Designing a minibinder against FdhD

This site on FdhD, the formate dehydrogenase accessory sulfurtransferase from Chloroflexota, poses a mixed chemical problem. A strand offers backbone groups for hydrogen bonding, while hydrophobic side chains, arginines and serines lie around it, and a binder must compensate for the water it displaces from each polar group.

Target sequence: MADGNEQKAGRAQVRLTPEKIGHLMDLLLSVQSLYRETGGVHTSALSDGEKILIAAEDIGRHNTLDKIAGRCLLENIWPEERILLTTGRISSEMLQKAARLGASMLISRTSPSSLSIEMAEAWDVTLIGYARRDRFNVYAHAERIVNK

Starting minibinder, 74 residues: QSPDAKFEAVIEEVFEKQGVSPEKRAEIYKKVYYIYFKLEGDTATITLMDAEGNILAKAKFPNYENLEELEEEQ

Predicted complex (target, then binder):
């Protein structure tokens, strides 16, 4: 009885300020510029909320998440808070892959599909699109965005 | 349209819906940091937020049209 209550009362959730979200998108852009020669290449990254842990580039946006998953497995990289950043559009498949990686947030420079918004709501994933250093749109679970 | 143009276009839609005066539009534009899209059935509530989480303006729209705009580049 006491153990169950202590787990609920003592568990803290990792959350991000709007400024931190913008900062993470700057980090994604900086990683992209190190590898990008032309348009048509997508970049995704795994973050712990402070820095980028894994970055992957691919022509296919879905492949970028598969590469990140592979590196998580091979290098045993499993941060407590898992935030996925991407340059590509968020399809239902992208959201599904993010959720399977245990991400609590999926943040893209571009738009989500309507189905991905519904899935993000149902699967407790904060979904952010059109994200830049100083602006973004929130489509699901805005409660993970805090003001401190 | 570019991602930045879409952000500003959404802000303008909220201004039009709420009848925000031209003087207040300029003031709000400088403060908007993020936009929250709340989808509930046939309605989309669009809220303009500053960096501190204060609501700057808010309006309700039909859900169907806003979702299709978000997917136009698929």

All structures and binding outcomes here come from computation, not experiment. Each candidate is made from the reference, meaning the best design so far, and compared with it.

Q: How is the thermodynamic favourability of binding affected by swapping the binder's Tyr34 to Glu and Glu73 to Asn?

A: It is predicted to fall sharply, so the starting design remains the reference. Tyr34, on the binder's first strand, rests against the target's Pro18, Phe136, Val138 and Ile145, while loop residue Glu73 only grazes target Arg89. The candidate has no reliable bound structure. Putting a charge against that hydrophobic patch is the likely problem, though the swaps are not tested separately.

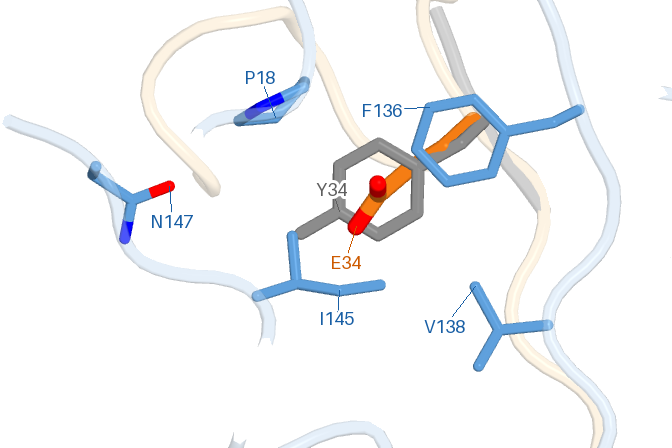
Tyr34 to Glu on the reference pose, with the old side chain gray, the new one orange, and target Pro18, Phe136, Val138 and Ile145 blue. Each close-up shows one of several predicted models, with close polar atoms joined by dashes; a bond that most other predictions lack is treated as absent in the text.

Q: Is the candidate with Phe37 to Ile and Glu73 to Pro worse at binding than the reference?

A: Yes, it is predicted to be worse, and is dropped. On the first strand, Ile37 keeps phenylalanine's contacts with target Asn137 and Tyr139 and its backbone hydrogen bond to target Val138. Pro73 makes no lasting contact. A flat ring may cover this surface better, or proline may constrain the binder's tail.

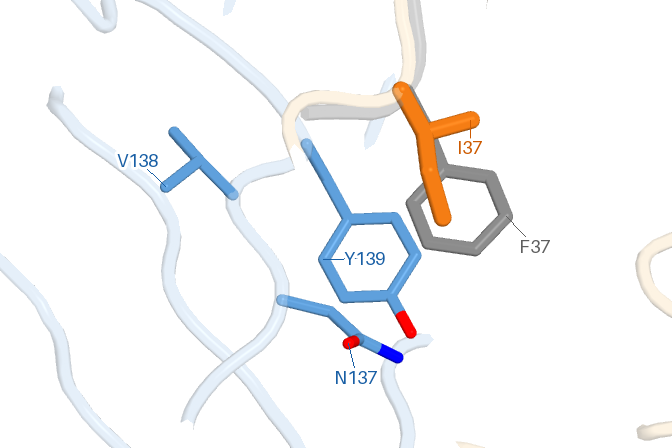
Phe37 to Ile beside target Asn137, Val138 and Tyr139.

Q: Does swapping Phe7 to Ile and Leu39 to Ile favour binding or disfavour it?

A: It strongly disfavours predicted binding, and neither swap is kept. Phe7, on the first helix, lies against target Arg135, and first-strand Leu39 brushes target Ile117. Aromatic rings pair well with arginine's flat, charged end, which isoleucine cannot imitate, but the modelled complex is too uncertain to confirm that explanation.

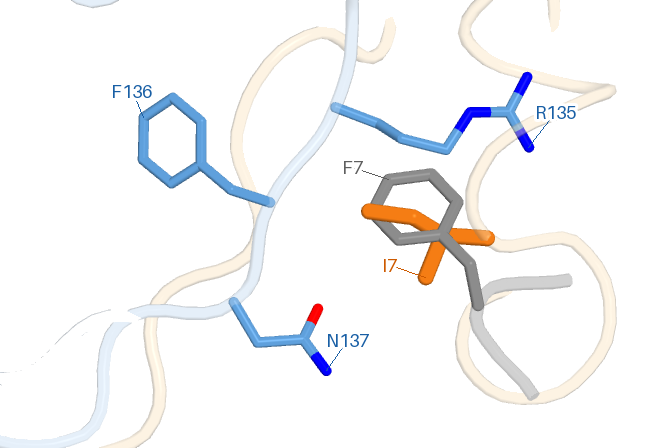
Phe7 to Ile on the reference pose, near target Arg135, Phe136 and Asn137.

Q: How do Phe7 to Tyr and Glu8 to Asn change affinity for the target?

A: They are expected to lower it greatly, so the reference stands. Both helix positions lie by target Arg135, although Glu8 hardly reaches it. No dependable bound arrangement emerges. Since tyrosine retains the ring, the added hydroxyl, the lost negative charge or asparagine's poor fit to helices could be responsible.

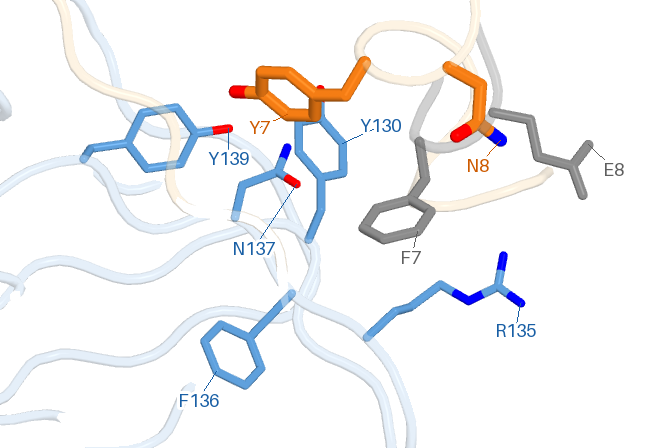
Phe7 to Tyr and Glu8 to Asn on the reference pose, near target Tyr130, Arg135 and Asn137.

Q: What happens to the favourability of binding with Pro3 to Val and Gly53 to Gln?

A: It drops steeply in the prediction, and both swaps are discarded. Pro3, early in the first helix, sits against target Tyr130 and Arg132, while the backbone of loop residue Gly53 hydrogen-bonds to target Asn147. The candidate cannot be placed with confidence. Proline and glycine both have unusual backbone preferences, so replacing either might alter the local shape.

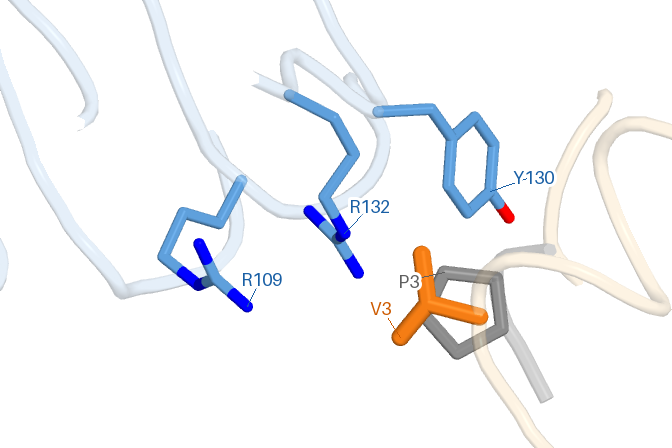
Pro3 to Val beside target Arg109, Tyr130 and Arg132.

Q: Does the candidate with Tyr36 to Trp and Lys38 to Arg bind worse than the reference?

A: Yes, far worse by prediction, so it is set aside. Tyr36, on the first strand, nestles against target Val138 and Ala142, whereas nearby Lys38 has no regular partner. Tryptophan may be too bulky for this spot, though there is no trustworthy structure of the candidate to show it.

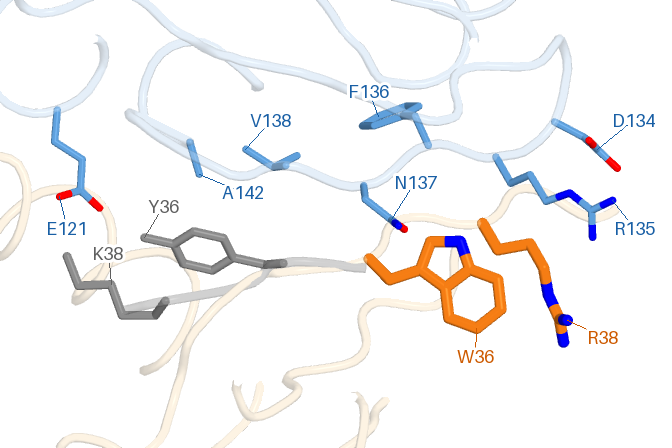
Tyr36 to Trp and Lys38 to Arg, with target Glu121, Asn137, Val138 and Ala142.

Q: Does Tyr33 to Val favour binding or disfavour it?

A: It favours predicted binding, and Val33 enters the reference. Tyr33, on the first strand, touches target Pro18, Glu19, Asp134 and Phe136 and hydrogen-bonds to the backbone of target Arg133. Valine keeps only the existing backbone pairing with target Phe136, so contacts do not explain the gain. Its strong preference for strands may help hold that pairing in shape.

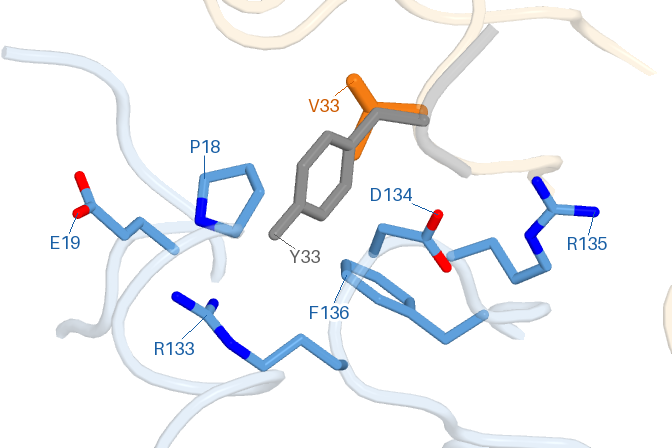
Tyr33 to Val beside target Pro18, Glu19, Arg133, Asp134 and Phe136.

Q: How do Glu71 to Val and Glu72 to Lys change affinity?

A: Computed affinity falls a long way, and the reference is unchanged. In this reference, Glu71 on the third helix only skims target Ser111 and Pro112, and loop residue Glu72 has no stable contact. The candidate finds no convincing placement. These sparse contacts explain little, although a less negative tail might suit an arginine-bearing site poorly.

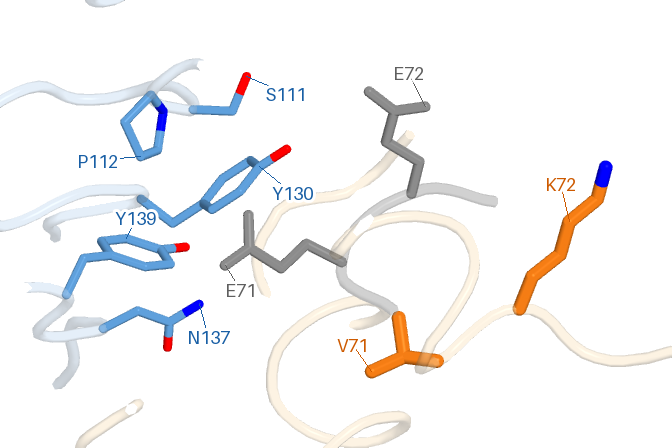
Glu71 to Val and Glu72 to Lys on the reference pose, near target Ser111, Pro112 and Tyr139.

Q: How is the thermodynamic favourability of binding affected by Pro3 to Ala and Glu73 to Asp?

A: It is predicted to go up, and both swaps are carried forward. Pro3 leans on target Arg132, whereas Ala3 only lightly meets that residue and target Tyr130. Neither acid at binder position 73 holds a steady contact. The interface offers no clear reason for the gain, and neither swap can take sole credit.

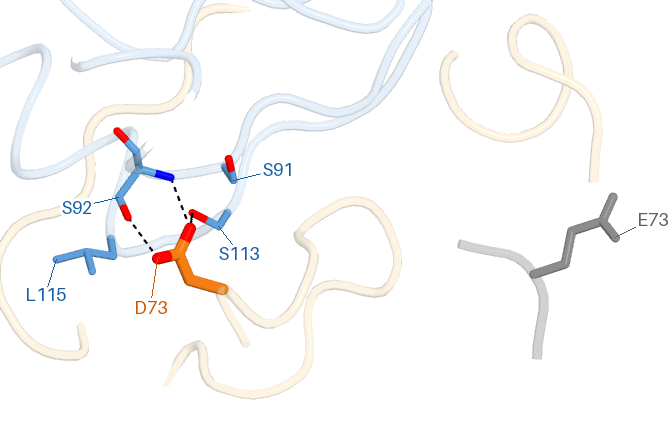
Glu73 to Asp, with the earlier binder overlaid on the candidate's pose, near target Ser91, Ser92, Ser113 and Leu115.

Q: Is the candidate with Ile35 to Tyr and Glu52 to Lys a worse binder than the reference?

A: Yes, it is modelled as much worse, and is not kept. Both original residues bind through their backbones: first-strand Ile35 to target Phe136 and Val138, and loop residue Glu52 to target Asn147. The candidate's binding mode is unresolved. Losing isoleucine might unsettle the strand, or the charge reversal might be costly.

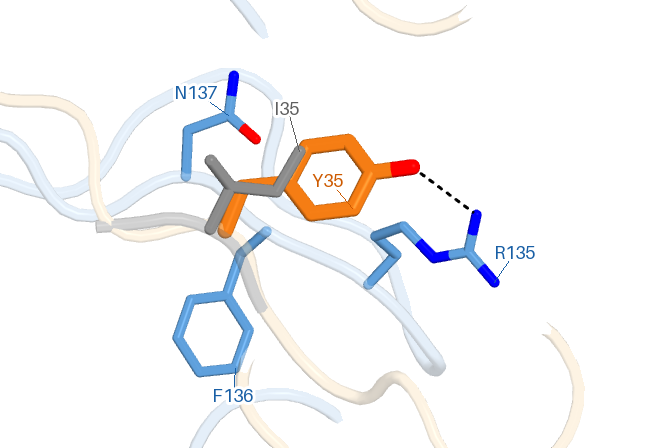
Ile35 to Tyr beside target Arg135, Phe136 and Asn137.

Q: Do Lys38 to Arg and Glu71 to Phe favour binding or disfavour it?

A: Neither, the prediction suggests, so the reference stays. Arg38 remains unengaged, and position 71 trades a glancing contact with target Arg89 for equally faint ones with target Ser111, Pro112, Tyr130 and Tyr139. The binder shifts, settling Ala3 against target Tyr130 and lifting Leu70 off target Pro112. Tolerance of Arg38 here points toward Trp36 as the cause of their earlier joint loss.

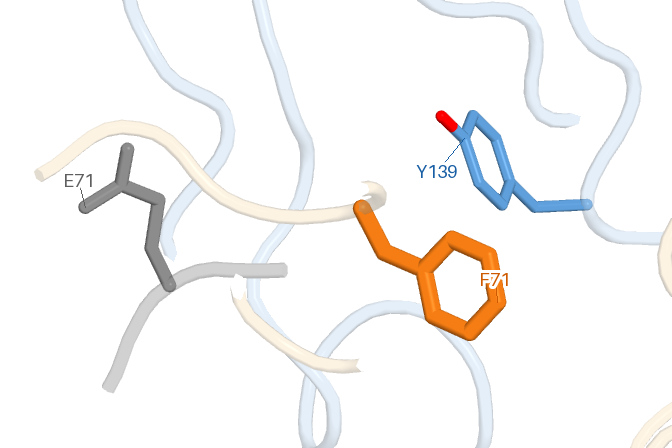
Glu71 to Phe near target Tyr139, with the earlier binder overlaid on the candidate's pose.

Q: How do Phe7 to Asn and Glu71 to Lys change affinity?

A: They are expected to lower it, and both are dropped. Asn7 still meets target Arg135 and adds a hydrogen bond to target Asn137, while the Lys71 backbone bonds to target Arg89. Binder Ala3 and Val33 also gain contacts. However, Asp4 switches its salt bridge from target Arg135 to Arg132, and Lys6 loses its hydrogen bond to target Tyr130. The original helix interactions may be worth more than their replacements.

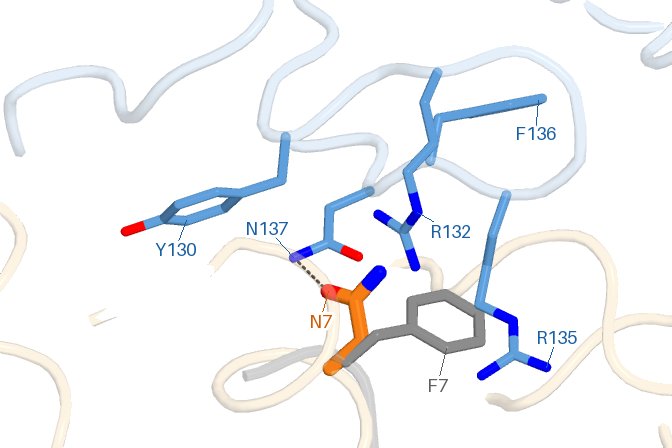
Phe7 to Asn beside target Tyr130, Arg132, Arg135 and Asn137.

Q: What happens to the favourability of binding with Ala44 to Pro and Asp73 to Ser?

A: It is computed to fall sharply, leaving the reference in place. Neither original residue consistently touches the target, and the candidate yields no credible complex. Ala44 lies in the binder's second strand, where proline would remove a backbone hydrogen-bond donor, so damage to the fold is plausible.

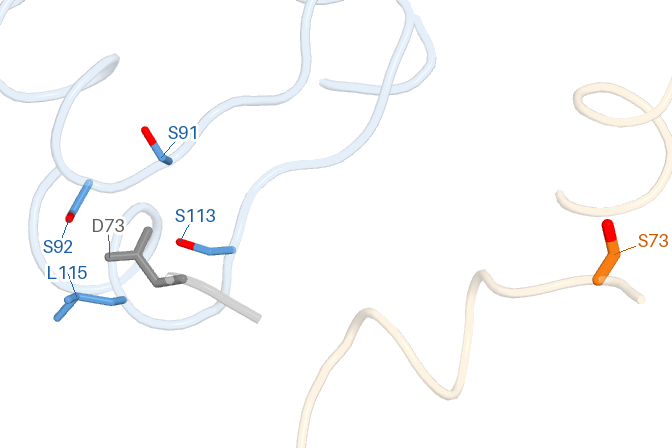
Asp73 to Ser on the reference pose, near target Ser91, Ser92, Ser113 and Leu115.

Q: Is the candidate with Glu71 to Ile and Glu72 to Leu worse at binding than the reference?

A: No, it is predicted to be far better, and becomes the reference. The glutamates barely reach target Arg89 and Ser113, respectively. Now the binder shifts: Ile71 lies against target Tyr139 and hydrogen-bonds to it through its own backbone, and Leu72 rests on target Ser114. Asp73 gains a salt bridge to target Arg89 and a backbone hydrogen bond to target Ser111. Together the swaps seem to anchor the tail, outweighing the packing lost by Leu39 at target Ile117 and Leu70 at target Pro112.

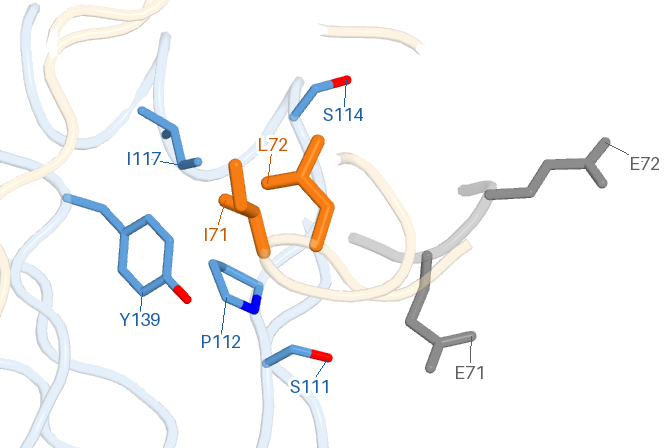
Glu71 to Ile and Glu72 to Leu, with the earlier binder overlaid on the candidate's pose, near target Ser111, Pro112, Ser114 and Tyr139.

Q: Do Asp4 to Glu and Phe37 to Tyr favour binding or disfavour it?

A: Neither, it seems, as predicted binding is about the same, and the reference is retained. Glu4 preserves the first helix's salt bridge to target Arg135, with less packing. Tyr37 reproduces phenylalanine's contacts with target Asn137, Val138 and Tyr139. Keeping the charge and the ring appears sufficient.

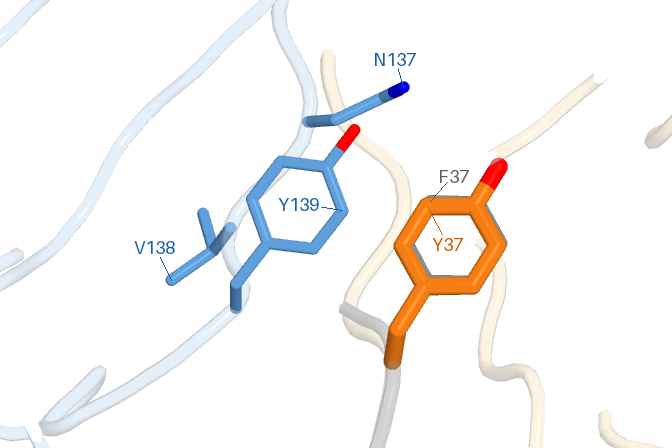
Phe37 to Tyr beside target Asn137, Val138 and Tyr139.

Q: How do Ile35 to Phe and Leu39 to Ile change affinity?

A: They lower modelled affinity greatly, and are rejected. Phe35 keeps the backbone pairing and reaches target Asn137, while binder Phe37 loses contact with that residue, suggesting competition for space. Ile39 gives up leucine's faint touch on target Ile117. Leu72 gains target Tyr139, but Asp4 loses its bridge to target Arg135. Both candidates containing Ile39 fare badly, so Phe35 cannot be singled out.

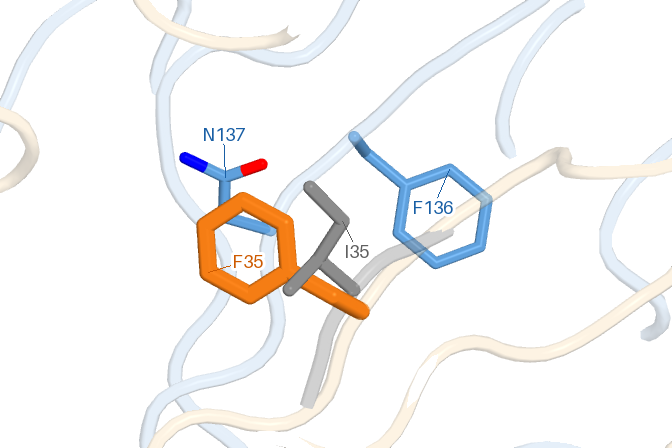
Ile35 to Phe beside target Phe136 and Asn137.

Q: How is the favourability of binding affected by Ile35 to Gln and Glu52 to Asn?

A: It is predicted to go down, so neither swap is adopted. Both positions keep their backbone bonds, and Gln35 adds packing and a hydrogen bond with target Asn137. Elsewhere, Lys6 stops packing against target Tyr130, and Asp73 loses its salt bridge to target Arg89 and backbone bond to target Pro112. Those distant losses may outweigh the local gain.

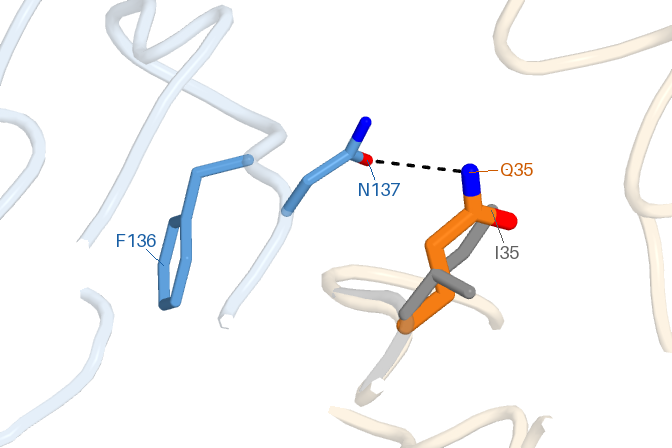
Ile35 to Gln beside target Phe136 and Asn137.

The best design overall carries Pro3 to Ala, Tyr33 to Val, Glu71 to Ile, Glu72 to Leu and Glu73 to Asp. It is predicted to bind far better than the start, with a confidently modelled interface.

Final sequence: QSADAKFEAVIEEVFEKQGVSPEKRAEIYKKVVYIYFKLEGDTATITLMDAEGNILAKAKFPNYENLEELILDQ

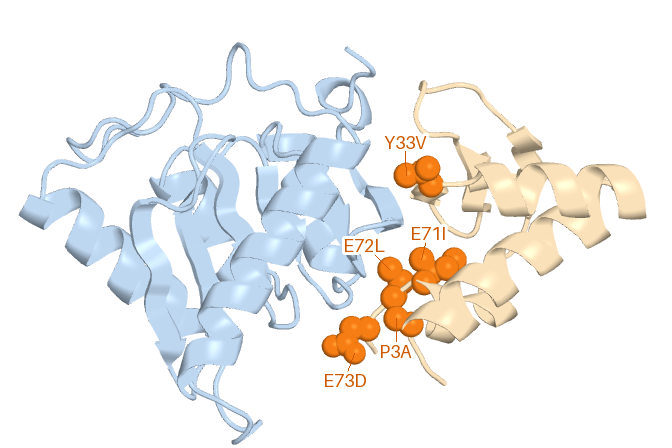
The whole final complex, with the target pale blue, the binder pale orange and side chains that differ from the start as orange spheres.

The predictions favour a binder whose first strand pairs with the backbone of target Phe136 and Val138. Along that strand, they prefer valine to tyrosine at 33, the only swap tested alone. Paired swaps suggest keeping Tyr34 on the hydrophobic patch, isoleucine at 35, Tyr36 against target Val138 and Ala142, and phenylalanine or tyrosine at 37.

On the first helix, the favoured design has Ala3 and Lys6 by target Tyr130, with an acid at 4 and Phe7 by target Arg135. At the tail, it combines aliphatic residues at 71 and 72, against target Tyr139 and Ser114, with Asp73 facing target Arg89.

The predictions argue, less directly, against a charge at binder position 34, extra bulk at 36, replacing Phe7, Ile35, Leu39 or Gly53, and proline in the second strand. They also caution against chasing new contacts with target Asn137 at the expense of the salt bridges to target Arg135 and Arg89.